# Shaping a minibinder against an EfeO-type cupredoxin-like domain

A methionine on a target loop sits at the heart of this site, touched by all three helices of the starting 73-residue minibinder. The target is an EfeO-type cupredoxin-like domain-containing protein from Armatimonadota.

Target sequence: MRAPQAFLLAAFATAVAAGCKSEPVAASTTEGVQRATITIDGGKYTPNLITVQRGKPVALTFKGGQELGCGGTVVFKSLNQSKEVESGKSVTFTFTPDKAGEIPFTCGMDMYDGKVVVK

Starting binder: SFYKVMLEKFESIAKKDPYKLLYFQERVMMEAIKYAKKIRKDGGKNKDKIIYLKQLIGLYYEIIELFEKYKNQ

The predicted pose of the binder on its target:
């Protein structure tokens, strides 16, 4: 006699992941530096939530897309850092976060929202 | 698009507290002044800055319209 119910098992595991929409992006560590790239286009930062570990260097690269809006000025108020980026260009912010928490970043008009989540 | 995204955000703000639009109106004007100076420095050679300045001027007037629409609710 054969096992009649073998076809039940494979279909259920994949449906759970379909509900993810806007998730934090973990920075990737390369040569001891936590890296992520953020695209500036269409009135927003993408991704706008990045996860890093405290106590290790972070390098965030903001890449200017076709339509920057106010995002052509990137502001980390709590770090007293601000850099300008043009379409088709990139700028990189470097820092080492000492404390768990959130480090917000915004555009030149305080309209775009972004956060670095430090764990 | 930037312009449409900003209009949606400004209308959301106006519905909750239209007087907060006056803060963002100031921010839009400061950004417009900044870019007028940049355009003067580069002799008007960067068309993207000119397009952006026109968008900022447009958003400034849209904020006035939204403020008037919602201030007496």
């Amino acid at each position: 006699m054969r096992a009649p119910q073998a076809f039940l098992l494979a279909a259920f595991a994949t449906a759970v992941a379909a509900g993810c929409k806007s998730e934090p992006v973990a920075a990737s560590t390369t040569e001891g530096v936590q890296r992520a790239t953020i695209t500036i286009d269409g009135g927003k930062y993408t991704p706008n939530l990045i996860t890093v570990q405290r106590g290790k260097p972070v390098a965030l690269t903001f890449k200017g897309g076709q339509e920057l809006g106010c995002g052509g000025t990137v502001v980390f108020k709590s770090l007293n850092q601000s850099k300008e980026v043009e379409s088709g260009k990139s700028v990189t912010f470097t820092f080492t976060p000492d404390k768990a928490g959130e480090i917000p970043f915004t555009c030149g008009m305080d309209m775009y929202d972004g956060k670095v989540v430090v764990k | 698009s930037f312009y449409k995204v900003m209009l949606e955000k400004f209308e959301s703000i106006a519905k909750k507290d239209p007087y907060k639009l006056l803060y963002f109106q100031e921010r839009v004007m400061m950004e417009a002044i900044k870019y007028a100076k940049k355009i003067r420095k580069d002799g008007g050679k960067n068309k993207d800055k000119i397009i952006y300045l026109k968008q900022l001027i447009g958003l400034y007037y849209e904020i006035i319209e939204l403020f008037e629409k919602y201030k007496n609710q």

That methionine is Met109, and the target's Asp110, Met111 and Tyr112 follow it along the loop. Every structure, gain, loss and tie described here is computed rather than measured.

Each variant is built on the best design so far, called the reference, and compared with it. Changed residues belong to the binder, and the partners they touch belong to the target.

## 1. S1R/V5S/R27L/E31I

Problem: Binder Arg27 and Glu31 lie against Met109, and Arg27 hydrogen-bonds to the Gly108 backbone. Ser1 and Val5 only graze the target. What does S1R/V5S/R27L/E31I do?

Solution: Predicted binding is greatly reduced. No reliable complex emerges, so contacts cannot show which change is responsible.

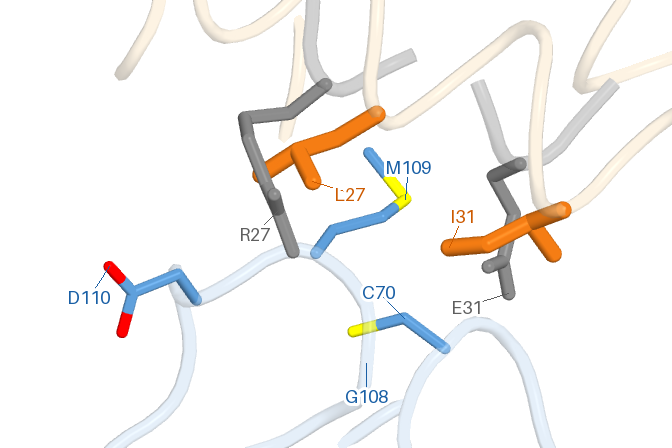
R27L/E31I near target Gly108 and Met109, with old side chains gray, new ones orange and target residues blue. Only one of the repeated predictions is pictured each time, with dashes for its possible hydrogen bonds; only those that persist from model to model count as bonds in the text.

## 2. R27N/D48R

Problem: Binder Arg27 touches Gly108 and Met109, while Asp48 has no lasting partner. How does R27N/D48R fare?

Solution: It is expected to enhance affinity and becomes the reference. Asn27 rests against Met109 and hydrogen-bonds to its backbone, Arg48 bonds to the Gln66 backbone, and binder Tyr23 and Phe24 settle against Asp110. The shorter asparagine may let helix 2 sit closer, though either change could explain the gain.

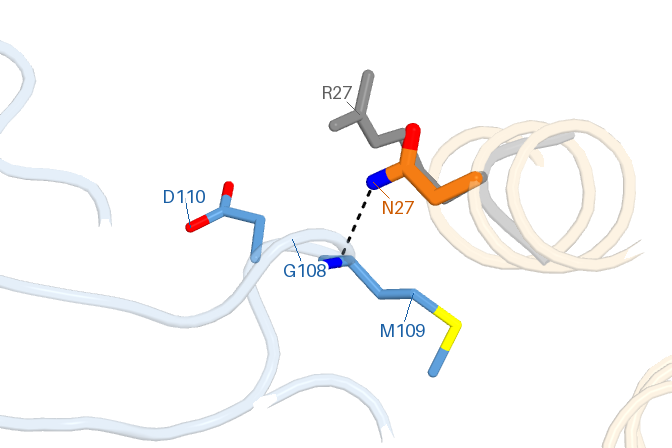
R27N beside target Gly108, Met109 and Asp110.

## 3. V5L

Problem: Binder Val5 now lies against target Gly43. What follows from V5L?

Solution: The modelled interaction gets stronger, and the change is kept. Leu5 touches the same glycine, while binder Arg48 loses its bond to the Gln66 backbone. Leucine may cover the glycine's exposed backbone better, but the contacts show no clear cause.

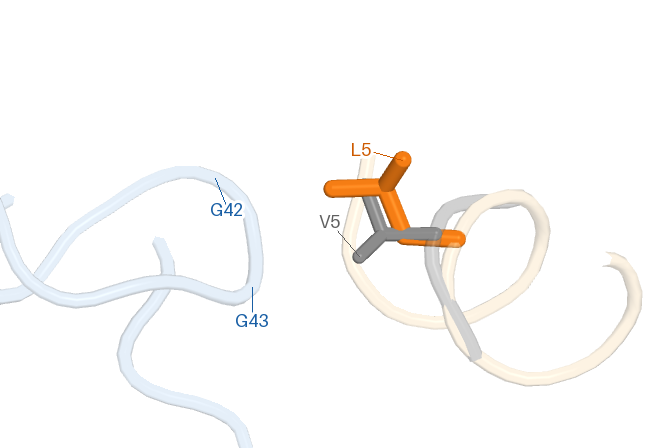
V5L beside target Gly42 and Gly43.

## 4. L5M/K9E/R48Q/K49M

Problem: Binder Leu5 touches Gly43, and Arg48 meets Gln66 and Ser87. Lys9 holds Met111 and forms a salt bridge with Asp113, as Lys49 does with Glu86. What about L5M/K9E/R48Q/K49M?

Solution: This variant is far inferior by the score. Met5 shifts to target Gly42 and Lys44, Gln48 bonds to the Gln66 backbone, and binder Phe2 loses some packing. Both salt bridges vanish, a plausible cost against acidic partners.

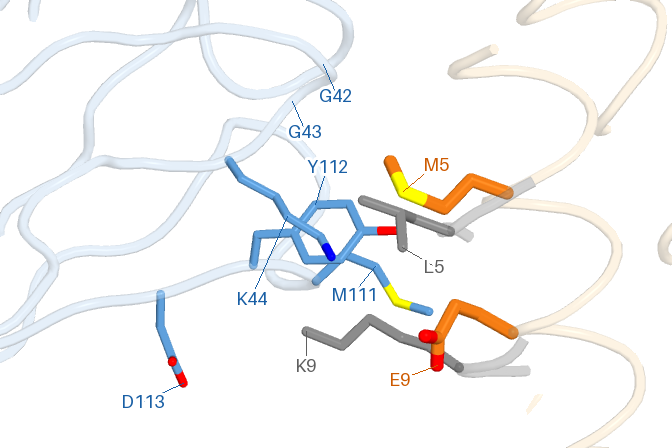
K9E/L5M with target Gly42, Gly43, Lys44, Met111 and Asp113.

## 5. K16E/F24Y

Problem: Binder Lys16 makes no stable contact, and Phe24 leans on Met111. Does K16E/F24Y matter?

Solution: Predicted binding is essentially unchanged, so the reference stays. Tyr24 keeps the Met111 contact and Glu16 finds no partner, suggesting much the same interface.

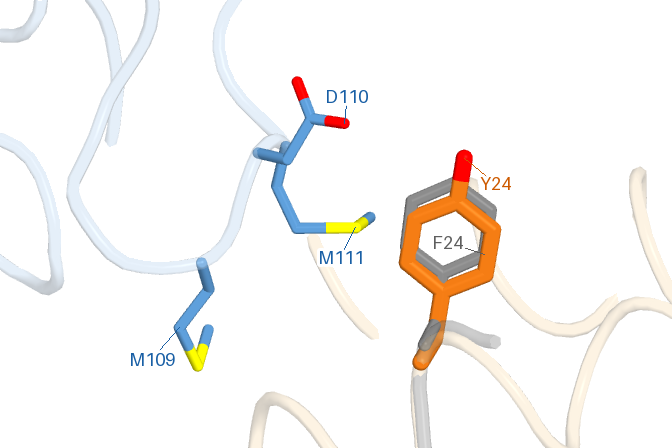
F24Y beside target Met109, Asp110 and Met111.

## 6. F24Y

Problem: With binder Phe24 resting on Met111, what does F24Y do alone?

Solution: The variant roughly ties with the reference and is not adopted. The ring still meets Met111, and the hydroxyl apparently adds little here.

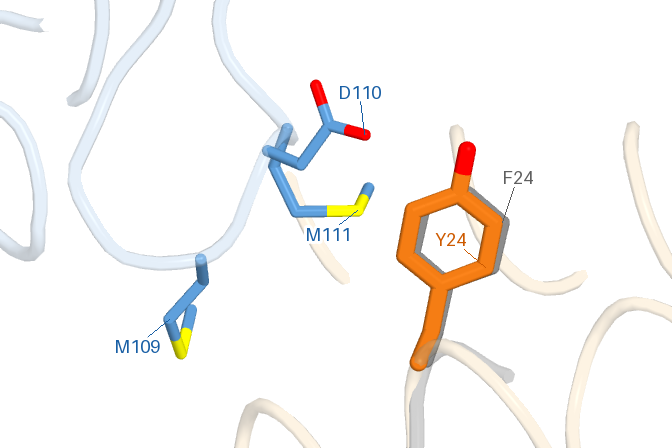
F24Y with target residues Met109 to Met111.

## 7. K9N/Y23A/K34G/L56M

Problem: Binder Lys9 engages Met111 and Asp113, Tyr23 bonds to Asp110, Lys34 reaches Thr73 and Glu84, and Leu56 touches Met109. How does K9N/Y23A/K34G/L56M compare?

Solution: It is expected to hurt badly, and the binder cannot be placed with confidence. Removing several polar contacts is a likely cause, and glycine may also destabilize helix 2.

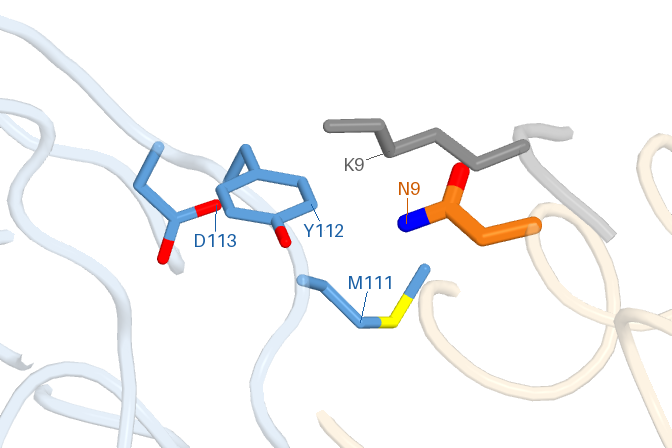
K9N near target Met111, Tyr112 and Asp113.

## 8. F24Y/G58D

Problem: Binder Phe24 contacts Met111, whereas Gly58 has no regular partner. What comes of F24Y/G58D?

Solution: The modelled interaction stays about level, and the reference stands. Tyr24 again meets Met111, while Asp58 engages nothing, which probably explains why its charge is tolerated.

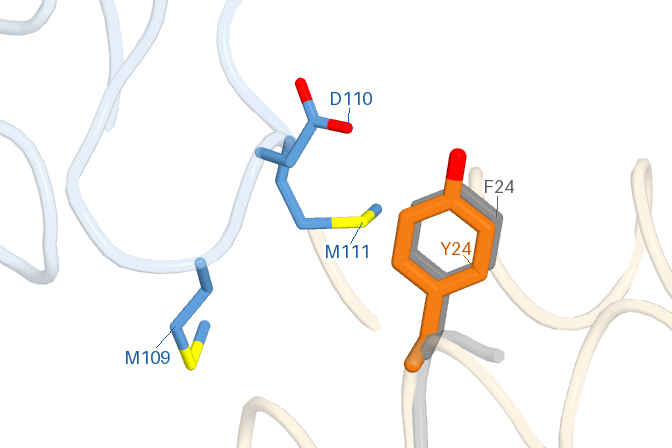
F24Y next to target Asp110 and Met111.

## 9. K16E/F24Y/M29R/L56A

Problem: Binder Lys16 and Met29 lack lasting target contacts, Phe24 touches Met111, and Leu56 touches Met109. What is the effect of K16E/F24Y/M29R/L56A?

Solution: Predicted binding is improved, and all four changes carry forward. Tyr24 covers Asp110 and Met111, Ala56 only brushes Met109, and Glu16 and Arg29 have no partners. Binder Phe2 gains Cys70, Glu31 gains Gly108 and Arg48 regains the Gln66 backbone, though Tyr52 loses its bond to Cys70. Since K16E/F24Y is neutral, M29R or L56A probably contributes, perhaps by letting the helices settle differently.

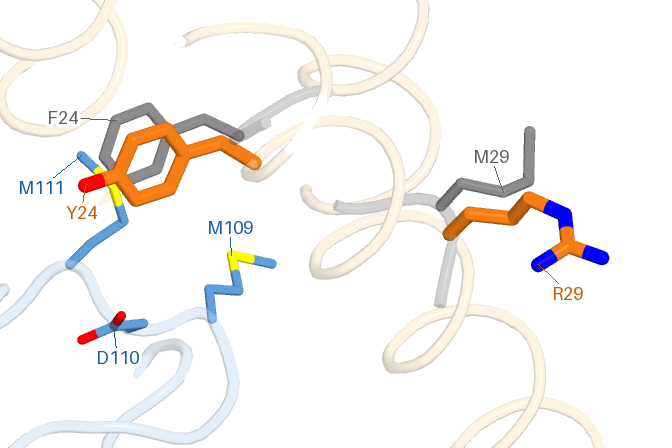
F24Y/M29R with target Met109, Asp110 and Met111.

## 10. Y24Q

Problem: Binder Tyr24 spans Asp110 and Met111. What happens with Y24Q?

Solution: The change is expected to reduce affinity. Gln24 retains Met111 but loses Asp110, suggesting that a flexible amide covers this loop less well than a flat ring.

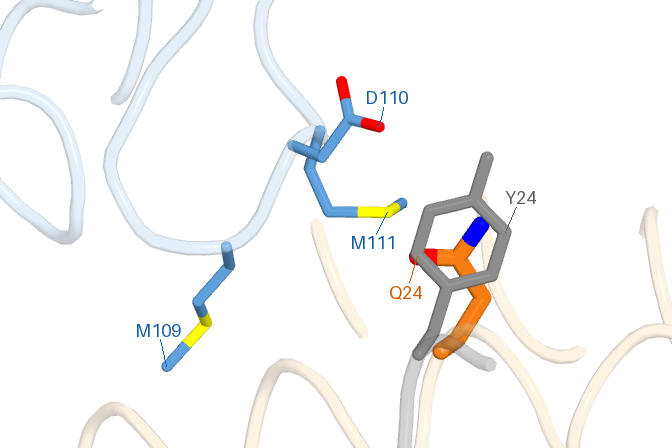
Y24Q beside target Asp110 and Met111.

## 11. Y24W/R48T

Problem: Binder Tyr24 covers Asp110 and Met111, while Arg48 bonds to the Gln66 backbone and touches Ser87. Where does Y24W/R48T lead?

Solution: The modelled interaction gets weaker. Trp24 contacts only Met111, and Thr48 merely skims Ser87. The larger ring may fit poorly, threonine may be too short to reach Gln66, or both.

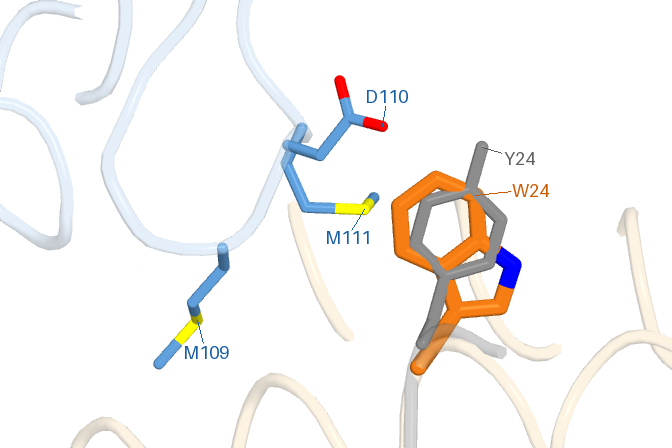
Y24W beside target Asp110 and Met111.

## 12. L59I

Problem: Binder Leu59 sits against Met109. Does L59I make a difference?

Solution: It is inferior by the score. Ile59 hardly reaches Met109, probably because branching nearer the backbone puts less bulk where the methionine lies.

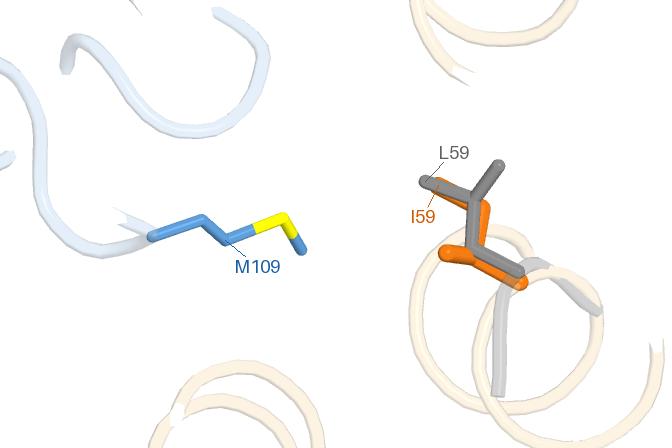
L59I beside target Met109.

## 13. N27R/K49Y

Problem: Binder Asn27 bonds to the Met109 backbone, and Lys49 pairs with Glu86. How does N27R/K49Y turn out?

Solution: Predicted binding is sharply reduced. Arg27 bonds to Gly108 instead, Tyr49 trades the salt bridge for a hydrogen bond and packing, and binder Lys9 loses its bond to Met111. New contacts elsewhere, including two binder residues reaching Cys70, apparently cannot offset the altered hold on the loop or the lost charge pair.

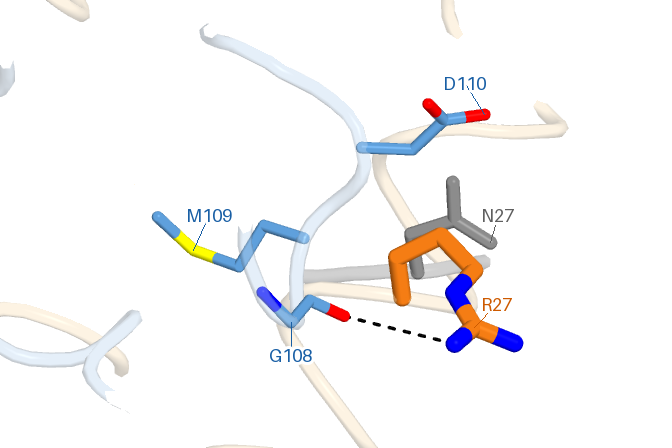
N27R with target Gly108, Met109 and Asp110.

## 14. N27T/K49S

Problem: Binder Asn27 and Lys49 hold Met109 and Glu86, respectively. What do the small polar side chains of N27T/K49S bring?

Solution: They are expected to reduce affinity greatly, and no dependable complex is obtained. Both may be too short for the original partners, but their effects cannot be separated.

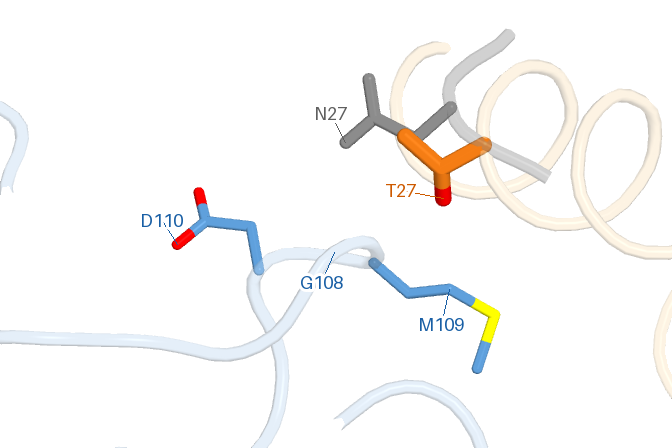
N27T near target Gly108, Met109 and Asp110.

## 15. F2Y/L5I/Y23L/Y52F

Problem: Binder Phe2 nestles among target Gly43, Glu67, Gly69, Cys70, Met109 and Tyr112. Leu5 touches Gly43, Tyr23 bonds to Lys77 and Asp110, and Tyr52 covers Gly69, Cys70 and Met109. What does F2Y/L5I/Y23L/Y52F yield?

Solution: The modelled interaction gets much weaker. Leu23 has no stable partner, Ile5 only grazes the target, and binder Tyr2, Phe52 and Leu59 all lose Met109. Uncovering that methionine and removing the Tyr23 bonds may both contribute.

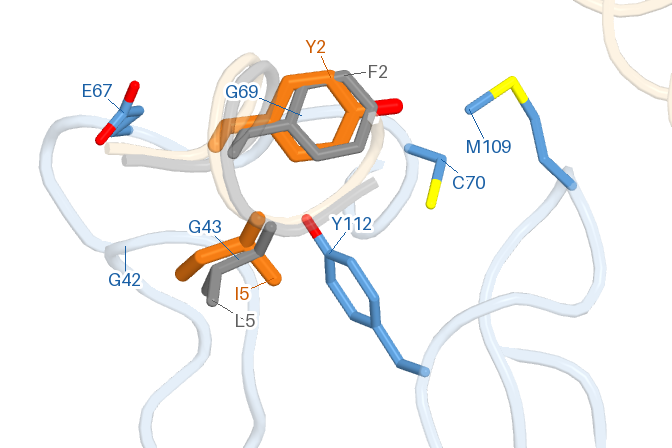
F2Y/L5I among target Gly43, Glu67, Gly69, Met109 and Tyr112.

## 16. S1D/L5F/E26K/N27K

Problem: Binder Ser1 brushes Gly42 and Glu67, Leu5 meets Gly43, Glu26 has no partner, and Asn27 bonds to Met109. How does S1D/L5F/E26K/N27K perform?

Solution: By the score, it is far inferior. Lys27 lacks the backbone bond and sits near target Lys77, where repulsion is likely. Phe5 moves to Met111 and Tyr112, perhaps displacing binder Phe2, which loses packing against Gly43 and Glu67. Asp1 and Lys26 make little or no contact.

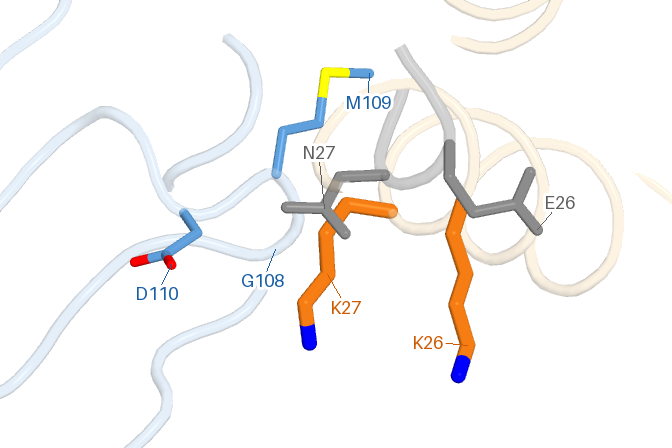
N27K/E26K with target Gly108, Met109 and Asp110.

## 17. Y24M/Y52N

Problem: Binder Tyr24 lies over Asp110 and Met111, and Tyr52 over Gly69, Cys70 and Met109. What results from Y24M/Y52N?

Solution: The pair is expected to hurt severely, leaving no trustworthy binding arrangement. Losing both rings plausibly removes broad surfaces that support the target's loops.

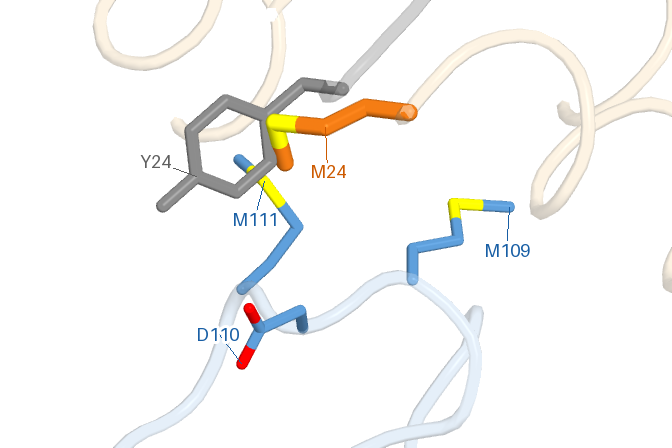
Y24M near target Asp110 and Met111.

## 18. F2L/M6K/Y24V/R48L

Problem: Binder Phe2 touches several loops, Met6 meets Met111 and Tyr112, Tyr24 covers Asp110 and Met111, and Arg48 reaches Gln66 and Ser87. What about F2L/M6K/Y24V/R48L?

Solution: Predicted binding is drastically reduced, and the binder's placement is uncertain. Lost aromatic surface and a charge at a nonpolar contact are possible causes.

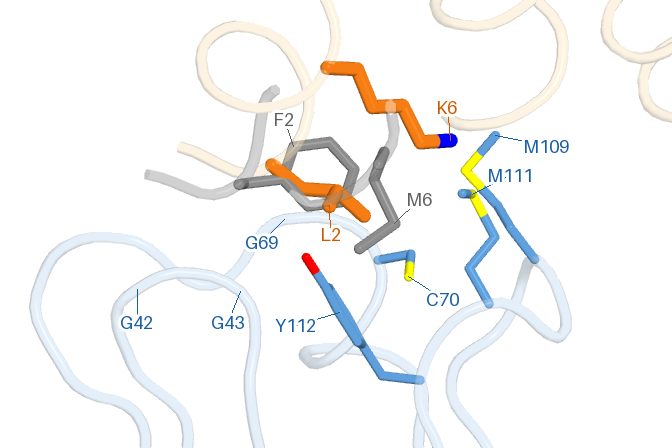
F2L/M6K near target Gly43, Met109, Met111 and Tyr112.

## 19. M6I

Problem: Binder Met6 lies against Met111 and Tyr112. What does M6I do?

Solution: It is expected to reduce affinity. Ile6 keeps Met111 but loses Tyr112, suggesting that methionine's longer, unbranched chain is better able to span both.

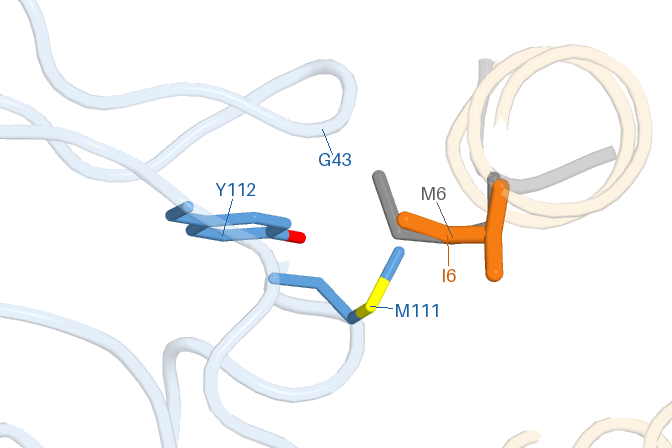
M6I with target Gly43, Met111 and Tyr112.

## What the predictions favor

Variant 9 is the best design overall. It carries V5L/K16E/F24Y/R27N/M29R/D48R/L56A, with a confidently modelled interface and far better predicted binding than the start.

Final binder: SFYKLMLEKFESIAKEDPYKLLYYQENVRMEAIKYAKKIRKDGGKNKRKIIYLKQAIGLYYEIIELFEKYKNQ

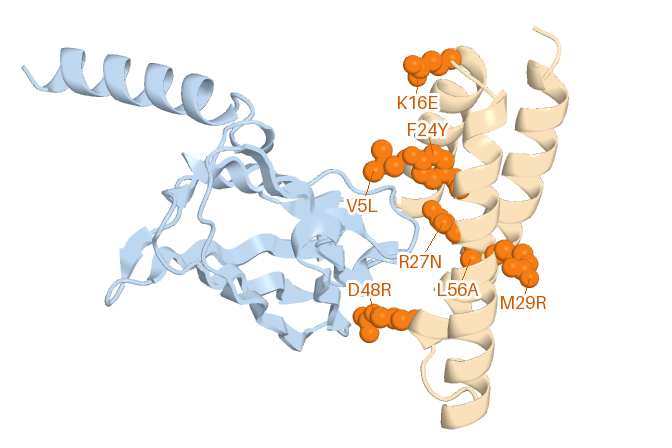
The final complex, with the target pale blue, the binder pale orange and side chains that differ from the start as orange spheres.

The predictions favor a close fit around the target's two loop methionines. Binder Phe2, Asn27, Val28, Glu31, Tyr52 and Leu59 surround Met109, while Met6, Lys9, Phe10 and Tyr24 cover Met111. Single changes support leucine over valine at position 5, methionine over isoleucine at 6, tyrosine over glutamine at 24, and leucine over isoleucine at 59.

The polar preferences are less certain because they come from combined changes. The favored design uses Asn27 to bond to the Met109 backbone, Tyr23 to reach Lys77 and Asp110, and Arg48 to reach Gln66. Its lysines face the target's acids, with Lys9 at Asp113, Lys34 and Lys38 at Glu84, and Lys49 at Glu86.

The predictions disfavor variants that remove those salt bridges, strip aromatic rings from the interface or put a long positive side chain at position 27. Even among nonpolar residues, they favor the shapes that reach the Met109 to Tyr112 loop.